Side-chain changes in a minibinder against a Streptomyces DUF6415 protein

A surface that mixes hydrophobic side chains with histidines and charged groups poses a chemical problem: a binder must cover the nonpolar patches without stranding the polar groups between them. The target, a DUF6415 family natural product biosynthesis protein from Streptomyces, presented such a site, mostly on helices. All structures, and all gains, losses and neutral effects, were estimated by computation rather than measured.

Target sequence: MQDVAIALGLADMAPTGPTTRDVITRLRAHIEASLDGADRFVLTVPRTAHRRYIVSETIQHARSLIAAPVDQGDPAARLRLLAKAADHLSQYAQAYSIRRDGL

Starting 85-residue binder: MEDVYEEARKIAKLYERFAKRFLKFKEENPEDWEEDREEYIQQLDLYEEHFEFYIGSAKKKGGVDEEEAKKYRRMMRRFQREFAQ

This is the structural model for those sequences.
């Protein structure tokens, strides 16, 4: 979560160098760590609900983002993409965890 | 070996498919769509940013079909106006 705020702040500052690379690496790792929980969350959403489509497409898109080469393209845009995707997935993974713990 | 502009084109098509589904949901379920509205808009924003990321990359490598890219941007702006209401 703190890495999301750091990334959005960095993106506004024309980011380059090792700090930017480190934040990108951590965001990718955060997305990877959140995928299992997000996948489990989608299974809790009724198959016919419009939200299931939203969640499924969001997860698929996040997978495509972390599959892309890191060193190609505008680092500011990459930071924004990864930060927003990580935030989405962490919300889904957290929602699953709360549902389980709330039993 | 796929060029980067082709990736931008794929994202624009994903944007369009996702936006069409949201517009249909809004039209068919006007009292219910508000619950999902923010998530739809957040993901559409992310698709648009991803599209522009690939457009920027393509300009550095193999060029961009600027007229087609403008067409995709007009498509995105059209949906954004629909969802602002």

Mutations refer to the binder. Each mutant was built on and compared with the baseline, the best design up to that point.

The mutant F25T/Y40L/L46S was computed to be strongly unfavorable and was discarded. In the baseline, F25 lay against target H50, Y40 against target I54, and L46 among target H61, L81, K84 and A85. The mutant could not be placed reliably. Serine would cover little of the surface under L46, although that mutation was not tested alone.

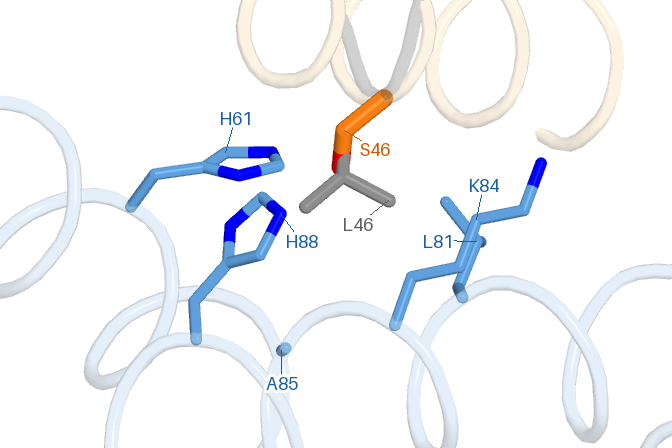
L46S overlaid on the earlier pose near target H61, L81 and K84, with the old side chain gray, the new one orange and target residues blue. These views use one predicted model apiece and draw its polar contacts as dashes; the text follows the consensus of the predictions, so the two can differ.

With F53D, predicted binding was stronger, and this mutant became the baseline. The phenylalanine had rested against target Q72, G73, A77, R78 and L81. Aspartate kept contact with G73 and A77 and formed a hydrogen bond to the target's D74 backbone. A small acceptor probably suited this junction of loop and helix better than a ring did.

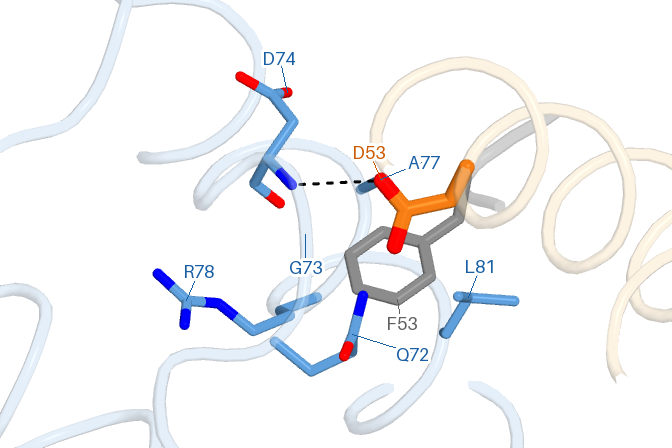
F53D beside target G73, D74 and A77.

R17K/F25W/Q43N/D53E was predicted to be very harmful and was set aside. Previously, R17 had formed a salt bridge with target E57, F25 had met target H50, Q43 had hydrogen-bonded to target H61, and D53 had engaged the loop backbone. These changes mainly altered size and reach, but without a credible pose the cause remained unclear.

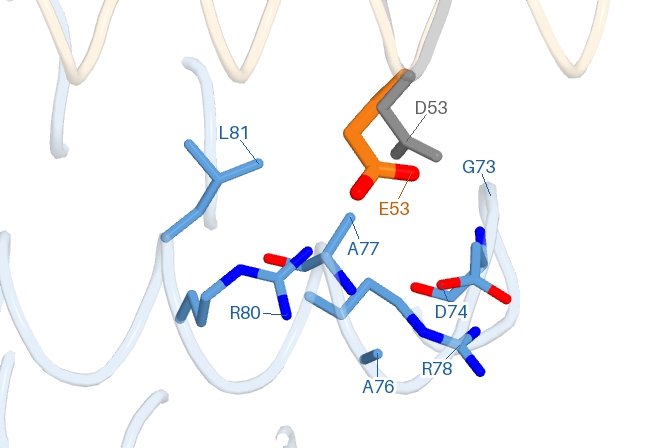
D53E overlaid on the earlier pose near target G73, D74 and A77.

The modelled interface deteriorated sharply with L14K/R21L/Q42E/S57H, leaving the baseline unchanged. L14 had only grazed target E57, while R21 lay against target Y53, and Q42 and S57 hydrogen-bonded to target H88 and Q72, respectively. Changing those polar partners may have been costly, but the mutant's position was too uncertain to tell.

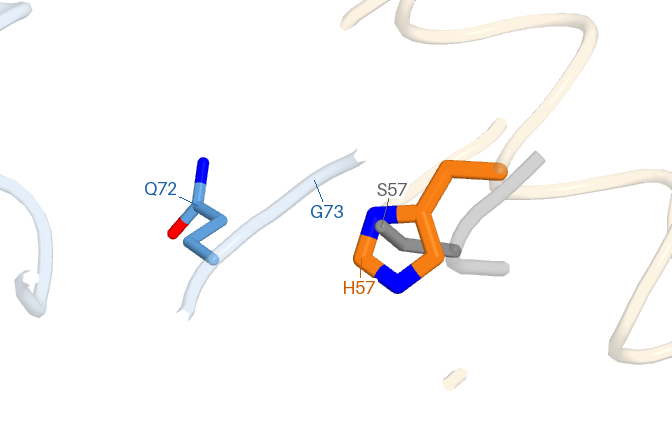
S57H beside target Q72 and G73.

I11V/L14Q/D32E/Y54L was computed to be favorable and was adopted. V11 lost a faint contact with target H61, Q14 brushed H61 instead of target E57, position 32 still had no stable partner, and L54 kept little of the tyrosine's contact with target Q72. These peripheral changes did not explain the gain. It may have arisen indirectly, as binder Q43 regained a hydrogen bond to target H88 and binder L46 again reached target A85.

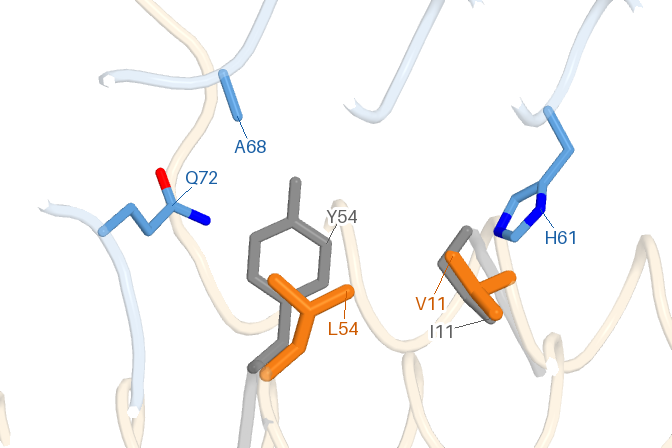
Y54L and I11V near target H61, A68 and Q72.

For Q14Y/K24N/Y47N, predicted binding was much weaker, and the baseline stood. Q14 had been marginal and K24 had leaned on target H50, whereas Y47 both contacted target H61 and hydrogen-bonded to the target's E57 backbone. No dependable complex emerged. Asparagine's inability to match the tyrosine's reach was one plausible cause.

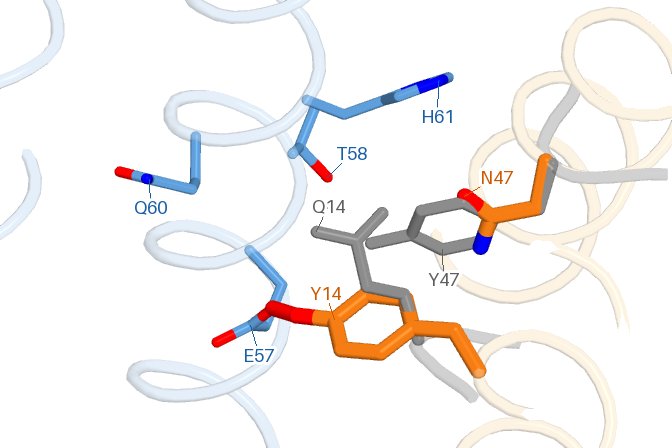
Y47N and Q14Y near target E57, Q60 and H61.

D36N/Y40R/Q43N/L46E was predicted to be severely harmful and was dropped. D36 and Y40 had made polar contacts with target R51, and Q43 had hydrogen-bonded to target H61 and H88. The mutant's placement was unresolved. It would have brought a positive charge toward R51, shortened the central amide and put a carboxylate beside target L81, any of which could have contributed.

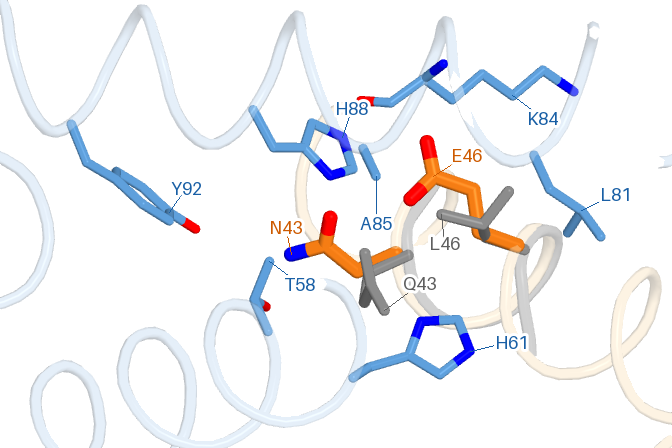
L46E and Q43N overlaid on the earlier pose near target T58, H61, L81 and H88.

With E7Q/F25V/Y40A, the modelled interface improved, giving a new baseline. Q7 gained a hydrogen bond to target Q72, where glutamate had made no lasting contact. V25 still met target H50, and A40 still met target I54, though the tyrosine's hydrogen bond to target R51 was gone. Binder R21 and F22 now engaged target H50, and binder F18 reached target Y53. The smaller side chains may have let the first helix settle better, but the individual contributions were not separated.

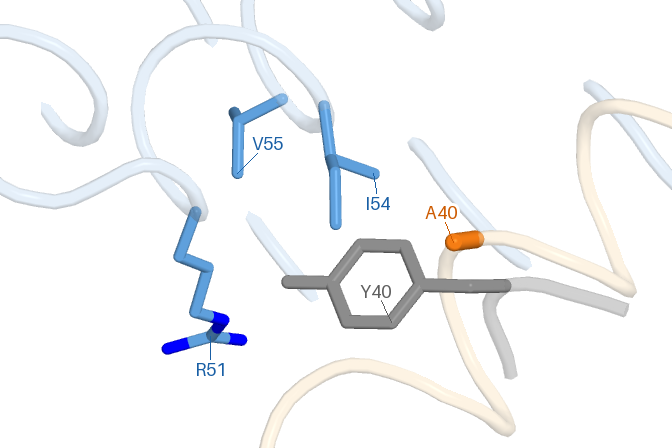
Y40A beside target R51, I54 and V55.

E39W/Q43Y/Y47W was computed to be highly unfavorable and was not retained. The new rings touched target Y92, T58 and H61, respectively. However, position 39 lost its salt bridge to target R51 and hydrogen bond to Y92, position 43 its hydrogen bonds to T58 and H61, and position 47 its hydrogen bond to target E57. Aromatic bulk apparently could not replace this polar network.

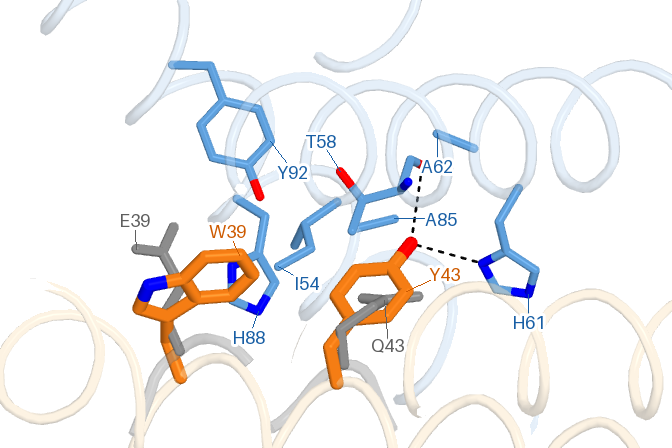
E39W and Q43Y near target T58, H61 and Y92, with the old binder overlaid on the new pose.

Predicted binding was weaker for R21A/D36S/L46A, so the baseline was kept. A21 still touched target Y53 but lost the hydrogen bond to target H50. S36 only skimmed target I54, and A46 retained just traces of the leucine's contacts. Binder F22 also disengaged from target H50 and Y53, consistent with a generally looser fit.

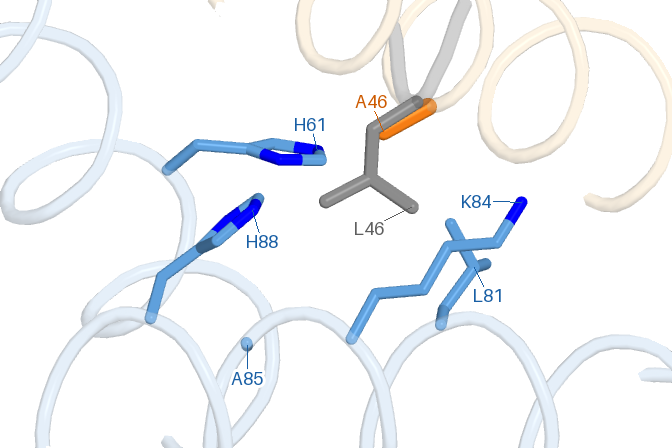
L46A beside target H61, L81 and K84.

E49K was predicted to be harmless but no better, and was not carried forward. Glutamate had contacted target L81 and formed a salt bridge with target K84; lysine lost the bridge and scarcely reached L81. Tolerance of a charge reversal suggested that this ion pair contributed little.

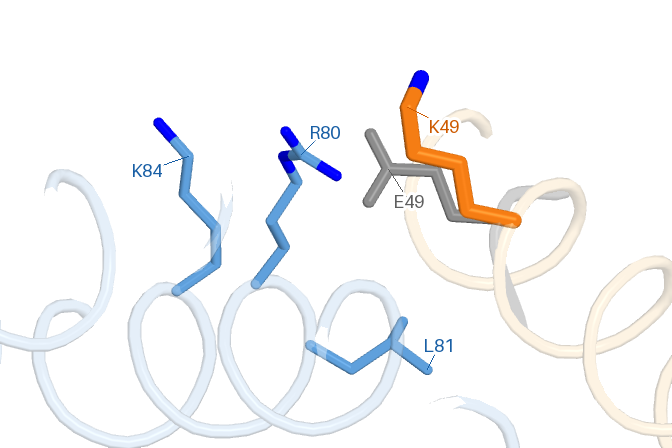
E49K beside target R80, L81 and K84.

E39M was computed to be unfavorable, and glutamate was retained. Methionine preserved contact with target I54 and Y92, with a hydrogen bond to Y92 now involving backbone, but lost the salt bridge to target R51. Binder D36 paired with R51 instead, apparently without compensating. This single mutation pointed to the value of the carboxylate at position 39.

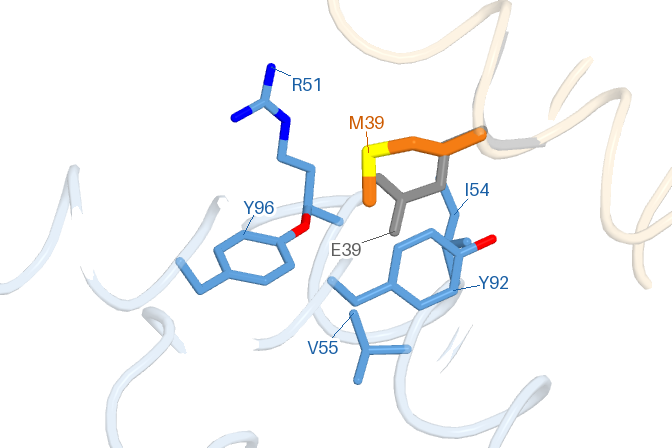
E39M beside target R51, I54 and Y92.

D36N left predicted binding essentially unchanged, and the baseline remained. Aspartate had lain against target R51 and I54, whereas asparagine kept only I54. Hydrogen bonds from binder R21 and E32 to target H50 also disappeared. Neither those bonds nor the charge at position 36 seemed essential.

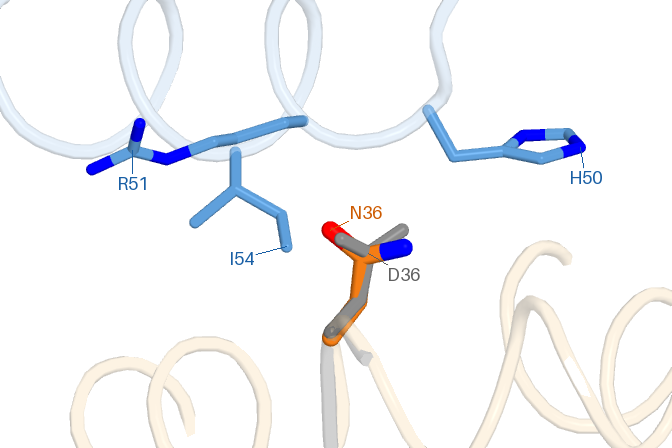
D36N beside target H50, R51 and I54.

E32L/L46M/H50L/L54I made the modelled interface deteriorate greatly and was rejected. Binder E32 had hydrogen-bonded to the backbone of target H50. Binder H50 had hydrogen-bonded to target H61 while contacting target L65 and L81, next to binder L46; L54 was peripheral. No convincing pose was found. Leucine could not reproduce the histidine's hydrogen bond, a possible but unisolated cause.

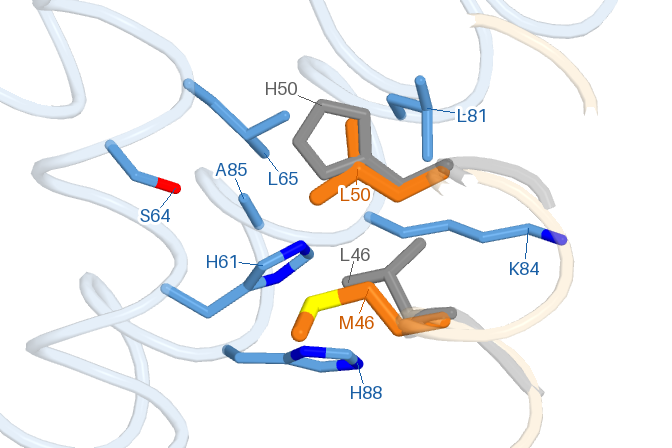
H50L and L46M overlaid on the earlier pose near target H61, L65 and L81.

Q7M/A40G/Q42N/D53E was predicted to be harmful and was not adopted. M7 lost the hydrogen bond to target Q72, G40 kept little contact with target I54, and N42 no longer hydrogen-bonded to target H88. E53 preserved the bond to the target's D74 backbone and added contact with target L81, so the other mutations seemed likelier causes.

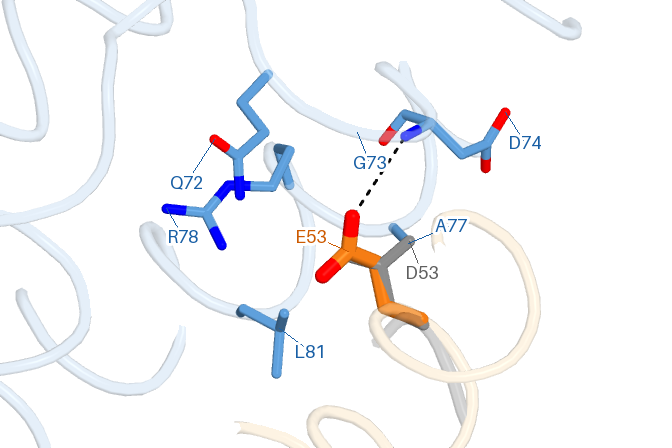
D53E beside target D74, A77 and L81.

For R21Q/D36S/L54S, predicted binding was weaker, and the baseline held. Q21 maintained the arginine's contacts with target H50 and Y53, but S36 hardly reached target I54, and S54 lost a slight contact with target Q72. Binder F22 again left target H50 and Y53, as in the earlier mutant that changed positions 21 and 36 together, hinting that these residues helped seat it.

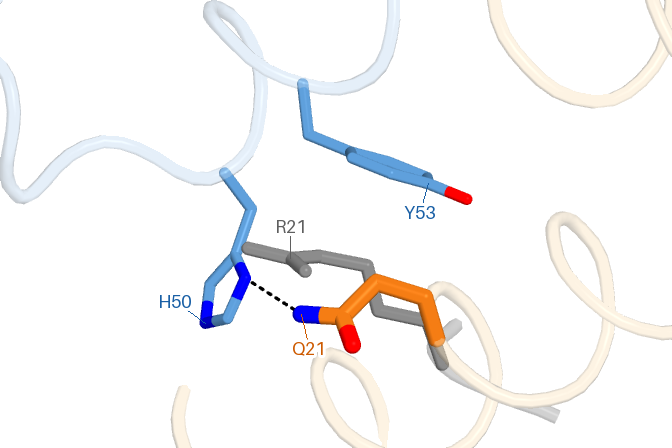
R21Q beside target H50 and Y53.

The best design overall carried E7Q, I11V, L14Q, F25V, D32E, Y40A, F53D and Y54L. Its predicted binding was far stronger than that of the starting binder, and its interface was modelled with confidence.

Final binder sequence: MEDVYEQARKVAKQYERFAKRFLKVKEENPEEWEEDREEAIQQLDLYEEHFEDLIGSAKKKGGVDEEEAKKYRRMMRRFQREFAQ

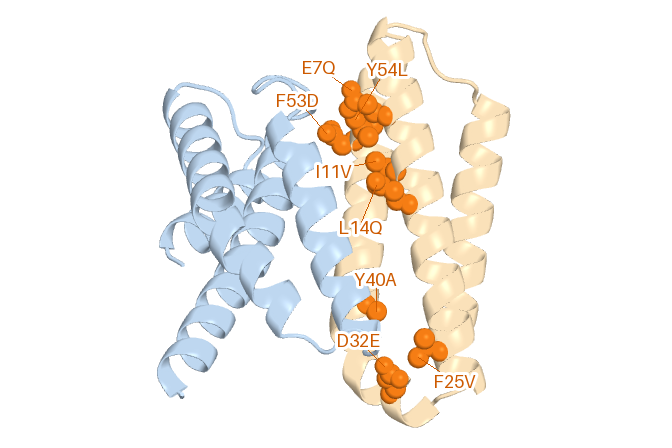
The final complex, with the target pale blue, the binder pale orange and side chains that differ from the start as orange spheres.

The predictions favored hydrophobic cover combined with well-placed polar groups. On the binder's first helix, F18 and F22 covered target Y53 and I54, with R21 and V25 against target H50. On the second, L46 lay over target H61, L81 and K84, while Q42, Q43, Y47 and H50 hydrogen-bonded to target H88, T58, E57 and H61. Single mutations gave the clearest support for glutamate at binder position 39, facing target R51 and Y92, and for aspartate over phenylalanine at 53, facing the target's D74 backbone. Small nonpolar residues suited positions 25 and 40, and the charges at 36 and 49 appeared dispensable. The predictions argued against replacing L46, shortening the central amides or exchanging the hydrogen-bonding residues for hydrophobic bulk, although most of that evidence came from combined mutations.